Client: The target is the competence protein ComK: MNHLTTTNLLYIQTEISDKLSTKWQYKQYDISLPISINNTLDYMLELHQKTLPLQKKIAKRLLHINKKIPIYVCDQLILFPLKHRRSPIQYYINAYHITGIQTKNNGTLIMFSNATHLLVDEPYHAILKKWQESLLLCHLITQSYSSY

The starting nanobody is: EVQLVESGGGLVQPGGSLRLSCAASGFTNSRDDMYWVRQAPGKGLEWVATINKDGSEKYYVDSVKGRFTISRDNAKKSLYLQMNSLRAEDTAVYYCARLYLEIDYSSGTLKYKDYRGQGTLVTVSS

Computed backbone of the complex, before any changes:
Amino acid sequence: MNHLTTTNLLYIQTEISDKLSTKWQYKQYDISLPISINNTLDYMLELHQKTLPLQKKIAKRLLHINKKIPIYVCDQLILFPLKHRRSPIQYYINAYHITGIQTKNNGTLIMFSNATHLLVDEPYHAILKKWQESLLLCHLITQSYSSY
Amino acid sequence: EVQLVESGGGLVQPGGSLRLSCAASGFTNSRDDMYWVRQAPGKGLEWVATINKDGSEKYYVDSVKGRFTISRDNAKKSLYLQMNSLRAEDTAVYYCARLYLEIDYSSGTLKYKDYRGQGTLVTVSS
Repeated sequence: MNHLTTTNLLYIQTEISDKLSTKWQYKQYDISLPISINNTLDYMLELHQKTLPLQKKIAKRLLHINKKIPIYVCDQLILFPLKHRRSPIQYYINAYHITGIQTKNNGTLIMFSNATHLLVDEPYHAILKKWQESLLLCHLITQSYSSY
Repeated sequence: EVQLVESGGGLVQPGGSLRLSCAASGFTNSRDDMYWVRQAPGKGLEWVATINKDGSEKYYVDSVKGRFTISRDNAKKSLYLQMNSLRAEDTAVYYCARLYLEIDYSSGTLKYKDYRGQGTLVTVSS
């Protein structure tokens, strides 16, 4: 059997070409598996002893938001959702590895810690908001653990 | 031993219907996505449909939407493909497939393997 880790994961996205799959993008490689993005999230969370309904509930409460909920998986993996405006492609982007964002053409260029980048068609302020929410979520969760 | 066994293929006229079945055995859980792929004579594999673990999400290639229905019965460890309004271009060997995933808590990783059955032939011809 092959092994798959969440370490150094930059983002996941749906792939809809000649098959339905989810791409796992790492710093130095990617892999595509014939599994839905929602089931992918379920496995990632279970690996870290969490569930999607619980993590959504926690994030909604701590961030006071109701849409596009960032998901805390672990300290180095905080995934926020992004949907491409003009296609069914969905992303979950790991805020931990973002080092910068900038406006490019009609969208946003997201830069990662390995000098890789991703161009998305969402405006700069939308991506900035999700990045900030994800980092705040991580801070609030990890500070709560360390309080007692 | 892990097995996927397809059945229900055969010869059918255009416009007809067939129901394919797939029996899964030897898997330790039933929560993985399952899917159908097909291979027409002289062609590569083409994905047909996917169903998630509880049947709440179903996905189809555009060429079969509205004609084919994927379903599963987790108690019977079975996957189904109802094929209606069959066309000549649906002629293929149909394979049941599953991505098997298991959490390895000792290494902190997901173990995975893709499994495929031996196939069942569907021929659509007048």

Where do they meet?

Consultant: Numbering each chain sequentially, without an antibody scheme, the binder's CDR3 pairs its backbone with target Asn2 and Leu4 and covers a hydrophobic surface including Leu33, Ile35, Tyr43 and Leu47. CDR1 and CDR2 add polar contacts along the target helix bearing Asn39, Asp42 and Glu46. The structures and all effects on binding are predictions, presumably reasonable but not measured.

Client: Binder Leu99 rests against target Leu33, Pro34 and Ile35. What does leucine 99 to isoleucine do?

Consultant: It is predicted to be tolerated, without gain, so the starting design remains the current lead. Ile99 keeps target Pro34 and Ile35 but loses Leu33. A similar hydrophobic side chain apparently suffices.

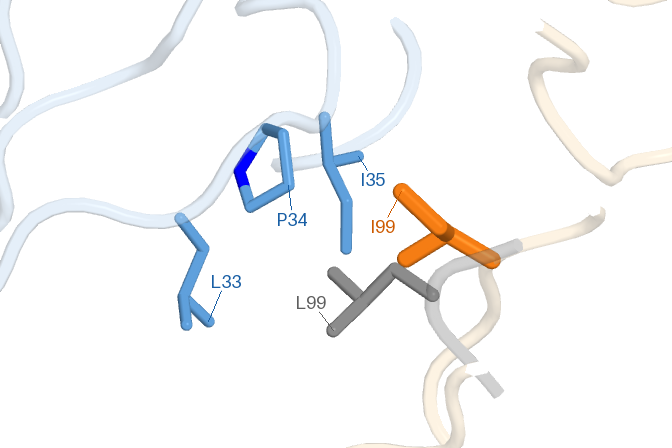
Leucine 99 to isoleucine beside target Leu33, Pro34 and Ile35, with the old side chain gray, the new orange and the target's residues blue. Here and below, any dashes link polar atoms that lie close in one sampled model; only those that persist from model to model count as bonds in the text.

Client: And leucine 110 to tyrosine? The leucine pairs with target Leu4 through its backbone and touches Trp24 and Tyr43.

Consultant: Predicted binding is much weaker. Tyr110 keeps the pairing and hydrogen-bonds to the target helix backbone, but loses target Trp24. A larger, polar-tipped ring probably fits this hydrophobic spot poorly.

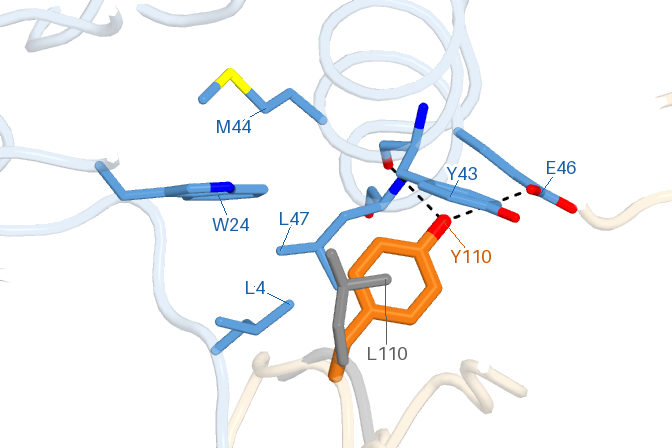
Leucine 110 to tyrosine among target Leu4, Trp24, Tyr43 and Leu47.

Client: What about tyrosine 105 to serine with tyrosine 112 to leucine? Tyr105 grazes target Glu46, while Tyr112 lies across target Asn2, His3, Leu4, Ile31 and Leu33.

Consultant: That variant is predicted to bind far worse. Ser105 has no lasting contact, and Leu112 retains only the backbone bond to target Asn2. Losing the broad packing of Tyr112 is a plausible cause, though this round cannot separate the mutations.

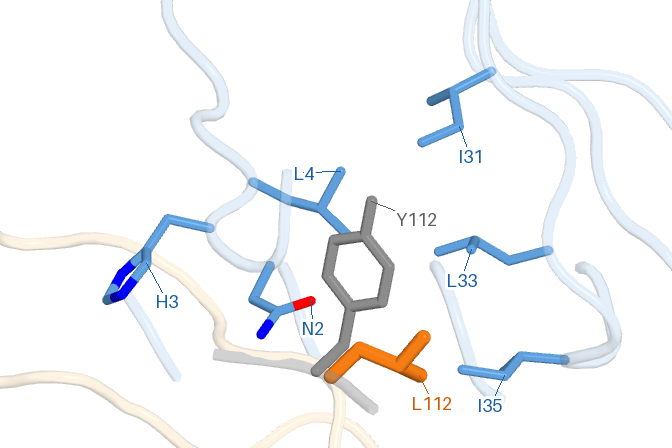
Tyrosine 112 to leucine near target Asn2, His3, Leu4, Ile31 and Leu33.

Client: Suppose leucine 99 to valine, at target Leu33 through Ile35, accompanies leucine 110 to lysine, at target Trp24 and Tyr43?

Consultant: The pair is predicted to diminish binding greatly. No reliable binding arrangement emerges, so new contacts are unknown. Burying lysine's charge could be costly, and the shorter valine may contribute.

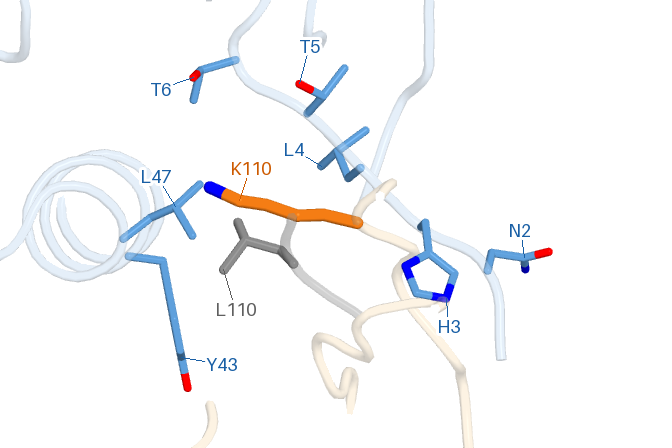
Leucine 110 to lysine, overlaid on the earlier pose, near target Leu4, Tyr43 and Leu47.

Client: Binder Tyr35 touches target Pro34. How about tyrosine 35 to alanine, plus leucine 110 to glycine in that hydrophobic spot?

Consultant: The modelled interaction gets much weaker, and the binder's placement is uncertain. Both mutations remove packing surface, and glycine may also loosen the paired strand.

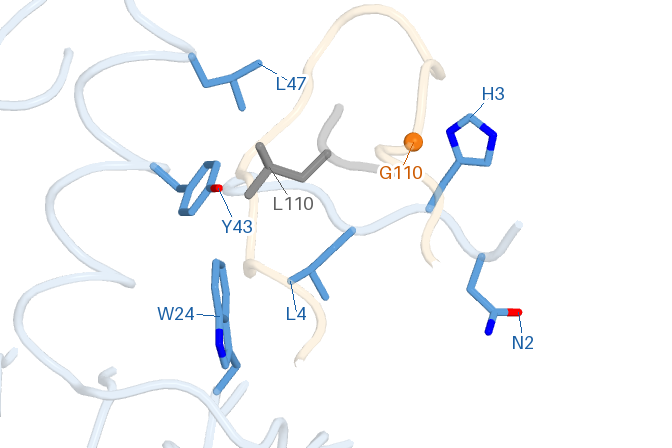
Leucine 110 to glycine, overlaid on the earlier pose, near target Leu4, Trp24 and Tyr43.

Client: Binder Asp104 only brushes target His3. What happens with aspartate 104 to threonine?

Consultant: It is predicted to bind worse. Thr104 grazes target Leu47, while binder Thr109 loses its hold on target His3 and Leu4. The aspartate may help shape the loop.

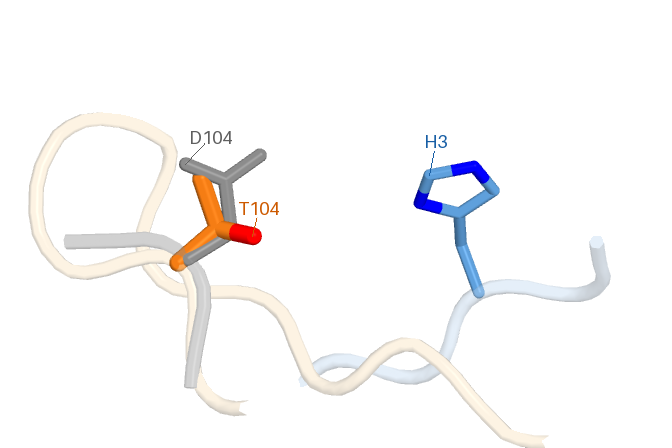
Aspartate 104 to threonine beside target His3.

Client: And asparagine 52 to threonine with isoleucine 103 to proline? Asn52 has no stable contact, and Ile103 leans on target Glu46 and Leu47.

Consultant: Together they are predicted to boost binding, and both enter the current lead. Thr52 still has no regular partner, Pro103 keeps the same ones, and binder Tyr35 gains a hydrogen bond to the target's Pro34 backbone. Proline might stiffen CDR3, but neither mutation can take sole credit.

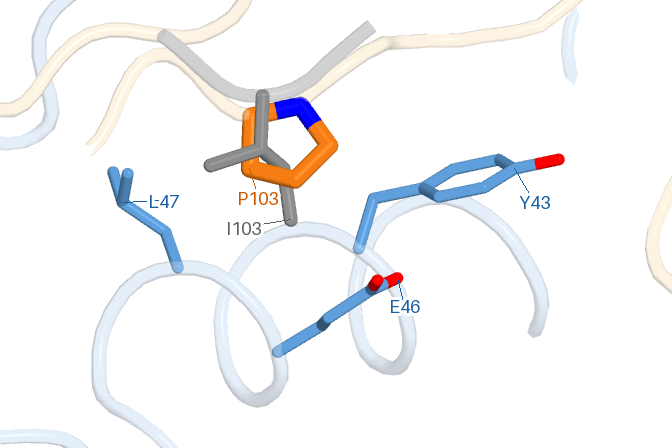
Isoleucine 103 to proline beside target Tyr43, Glu46 and Leu47.

Client: Binder Lys111 now lies against target Asn2 and His3. What of lysine 111 to serine?

Consultant: Predicted binding is about the same, so lysine stays. Ser111 hydrogen-bonds to target His3 while binder Thr109 loses its bond there, possibly an even trade.

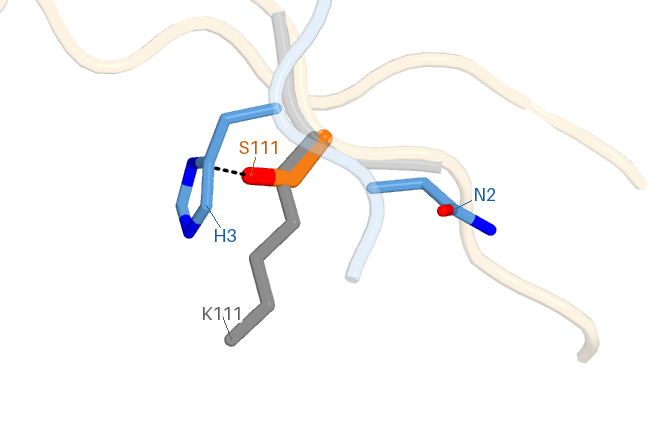
Lysine 111 to serine beside target Asn2 and His3.

Client: And tyrosine 105 to methionine, where the ring now meets target Leu47?

Consultant: That is predicted to be damaging. Met105 still meets target Leu47, so local contacts offer little explanation, although binder Tyr35 loses its hydrogen bond elsewhere.

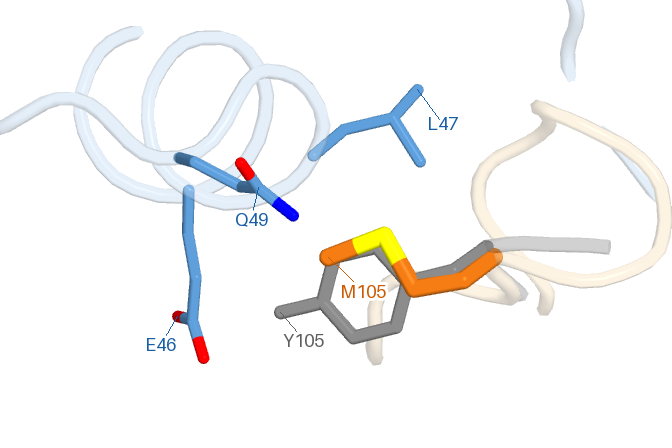
Tyrosine 105 to methionine near target Glu46, Leu47 and Gln49.

Client: How does proline 103 to histidine fare, against target Glu46 and Leu47?

Consultant: It is predicted to be tolerated but no better, so proline remains. His103 keeps both partners and adds target Tyr43, while other contacts come and go. Proline's rigidity therefore seems dispensable.

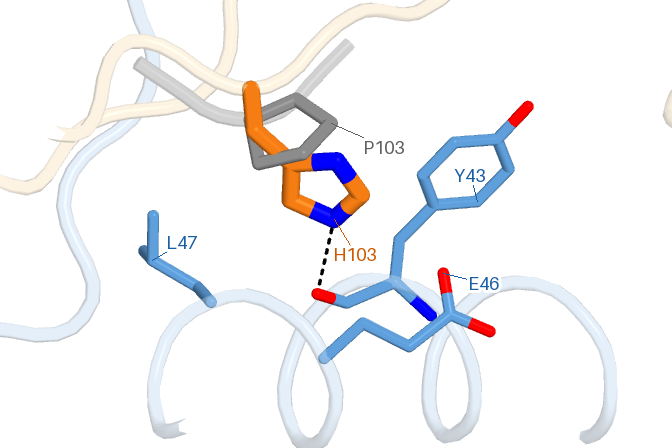
Proline 103 to histidine beside target Tyr43, Glu46 and Leu47.

Client: Consider aspartate 33 to valine with leucine 99 to methionine. Asp33 hydrogen-bonds to target Ser36 and Asn39, and Leu99 touches target Pro34.

Consultant: Predicted binding is far weaker. Both new residues touch target Pro34, and Met99 also reaches target Ile35, but the aspartate's hydrogen bonds vanish. Extra packing probably cannot replace them, though methionine may share the blame.

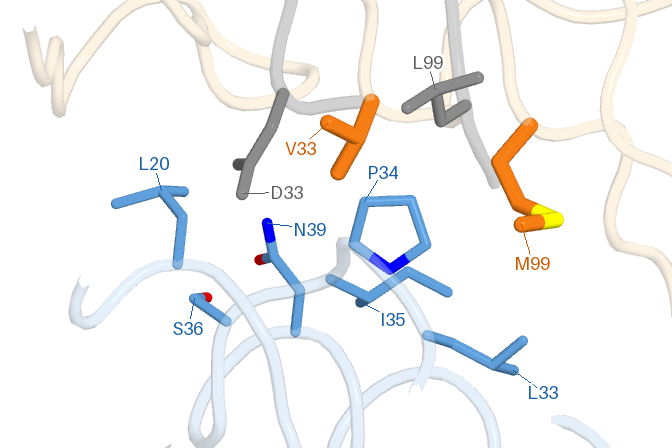
Aspartate 33 to valine and leucine 99 to methionine near target Pro34, Ile35, Ser36 and Asn39.

Client: What about aspartate 33 to leucine, at that same polar site, with leucine 110 to tryptophan? Leu110 now contacts target Tyr43, Met44 and Leu47.

Consultant: The combination is predicted to be severely damaging, with no dependable placement of the binder. Lost hydrogen bonds and crowding by tryptophan are both plausible causes.

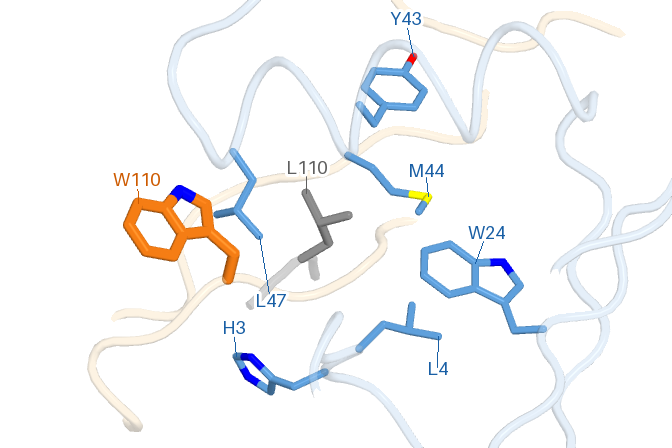
Leucine 110 to tryptophan, overlaid on the earlier pose, near target Tyr43, Met44 and Leu47.

Client: And leucine 110 to threonine alone, among those same neighbors?

Consultant: It is predicted to bind much worse, and the complex is poorly defined. This round isolates the position: threonine is probably too short and polar to replace leucine.

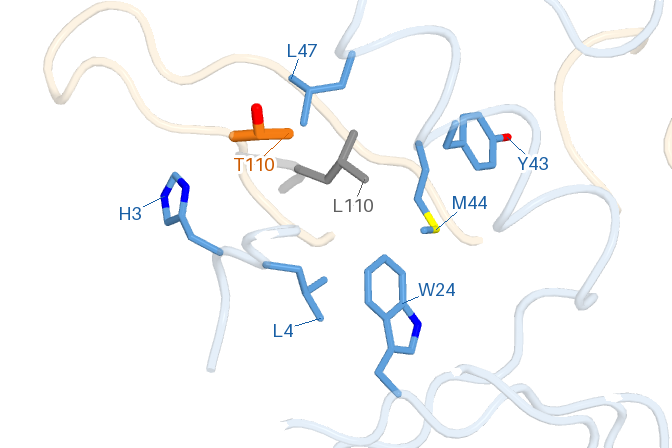
Leucine 110 to threonine, overlaid on the earlier pose, near target Trp24, Tyr43 and Leu47.

Client: What follows from asparagine 29 to phenylalanine with arginine 31 to lysine? Asn29 has no consistent contact, while Arg31 forms a salt bridge with target Glu46.

Consultant: The modelled interaction gets stronger, and the current lead takes both. Phe29 makes no lasting contact, and Lys31 merely skims target Asn39, without the salt bridge. The contacts do not explain this gain.

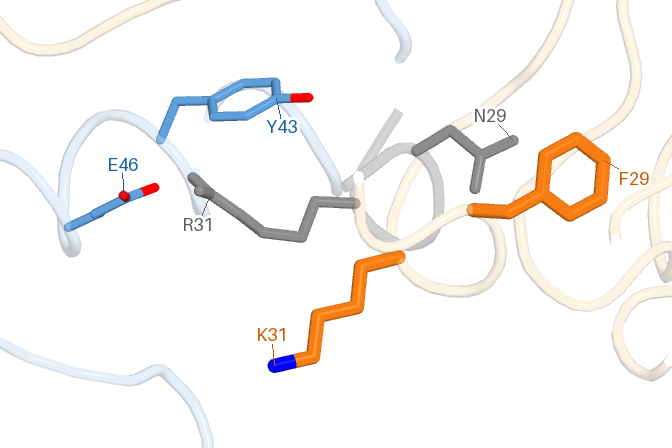
Arginine 31 to lysine and asparagine 29 to phenylalanine, with target Tyr43 and Glu46.

Client: Binder Tyr100 rests on target Tyr43. What does tyrosine 100 to glycine do?

Consultant: It is predicted to be advantageous and is carried forward. Gly100 has no stable contact, but binder Lys31 now engages target Asn39, Tyr43 and Glu46, although some hydrogen bonds elsewhere disappear. Removing the ring may let CDR1 settle against the helix.

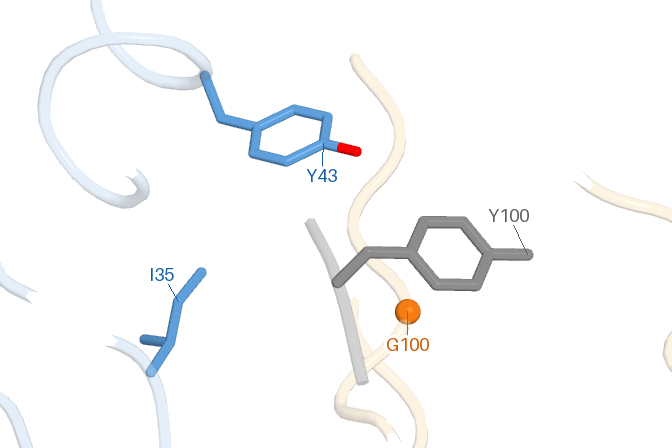
Tyrosine 100 to glycine near target Ile35 and Tyr43.

Client: And lysine 53 to serine with tyrosine 112 to threonine? Lys53 forms a salt bridge with target Asp42, and Tyr112 covers target Asn2 through Leu4 and Leu33.

Consultant: They are predicted to diminish binding. Ser53 loses the bridge, while Thr112 bonds to target Asn2 and touches Leu33 but gives up His3 and Leu4. Either loss could matter.

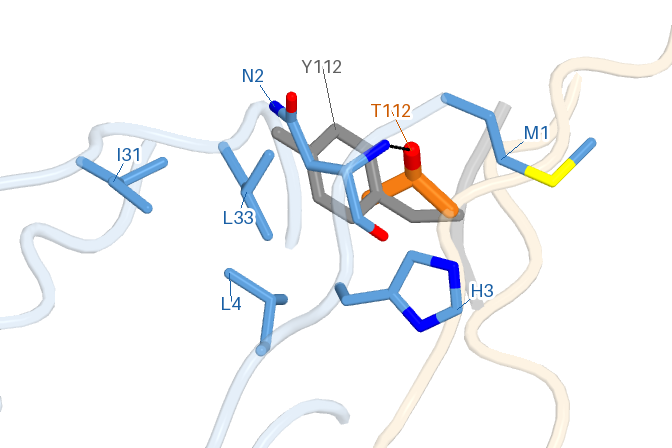
Tyrosine 112 to threonine near target Asn2, His3, Leu4 and Leu33.

Client: How about aspartate 32 to tyrosine with threonine 52 to glutamate? Asp32 hydrogen-bonds to target Tyr43, and Thr52 just reaches target Ser36.

Consultant: Predicted binding is much weaker. Tyr32 only grazes target Tyr43, Glu52 brushes target Leu20, and binder Lys31 loses its helix contacts. Added bulk or relocated charge may displace CDR1.

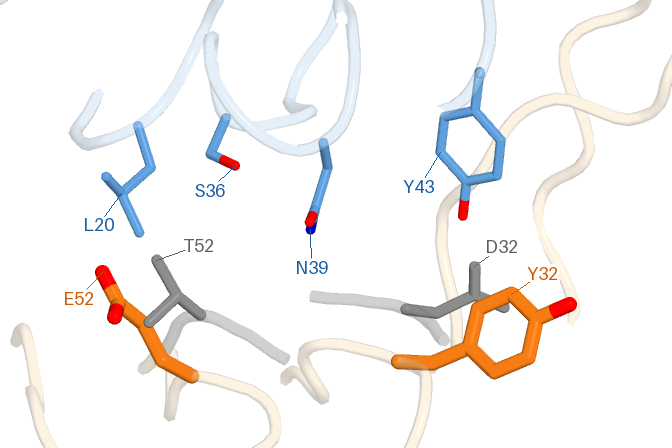
Aspartate 32 to tyrosine and threonine 52 to glutamate near target Leu20, Ser36, Asn39 and Tyr43.

Client: Which design comes out best overall?

Consultant: The one carrying Phe29, Lys31, Thr52, Gly100 and Pro103. It is predicted to bind far better than the start, with a confidently modelled interface: EVQLVESGGGLVQPGGSLRLSCAASGFTFSKDDMYWVRQAPGKGLEWVATITKDGSEKYYVDSVKGRFTISRDNAKKSLYLQMNSLRAEDTAVYYCARLGLEPDYSSGTLKYKDYRGQGTLVTVSS

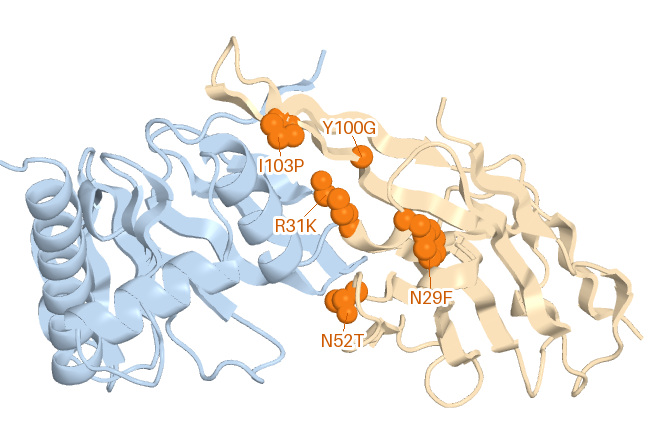
The final complex, with the target pale blue, the binder pale orange and side chains that differ from the start as orange spheres.

Client: So what does this target want from a binder?

Consultant: The predictions favor a CDR3 strand paired with target Asn2 and Leu4, carrying leucine at 110 and probably a broad aromatic at 112. They support hydrophobic packing by leucine or isoleucine at binder position 99, glycine over tyrosine at 100, proline or histidine at 103, and keeping Asp104 and Tyr105.

Around that core, they favor polar partners: binder Lys31 for target Glu46, Asp32 for target Tyr43, Asp33 for target Ser36 and Asn39, and Lys53 for target Asp42, though the mutations at these positions all come in pairs. They argue against bulky or hydrophobic replacements for those aspartates, against shrinking Tyr112 and, most clearly, against swapping Leu110 for something larger or more polar.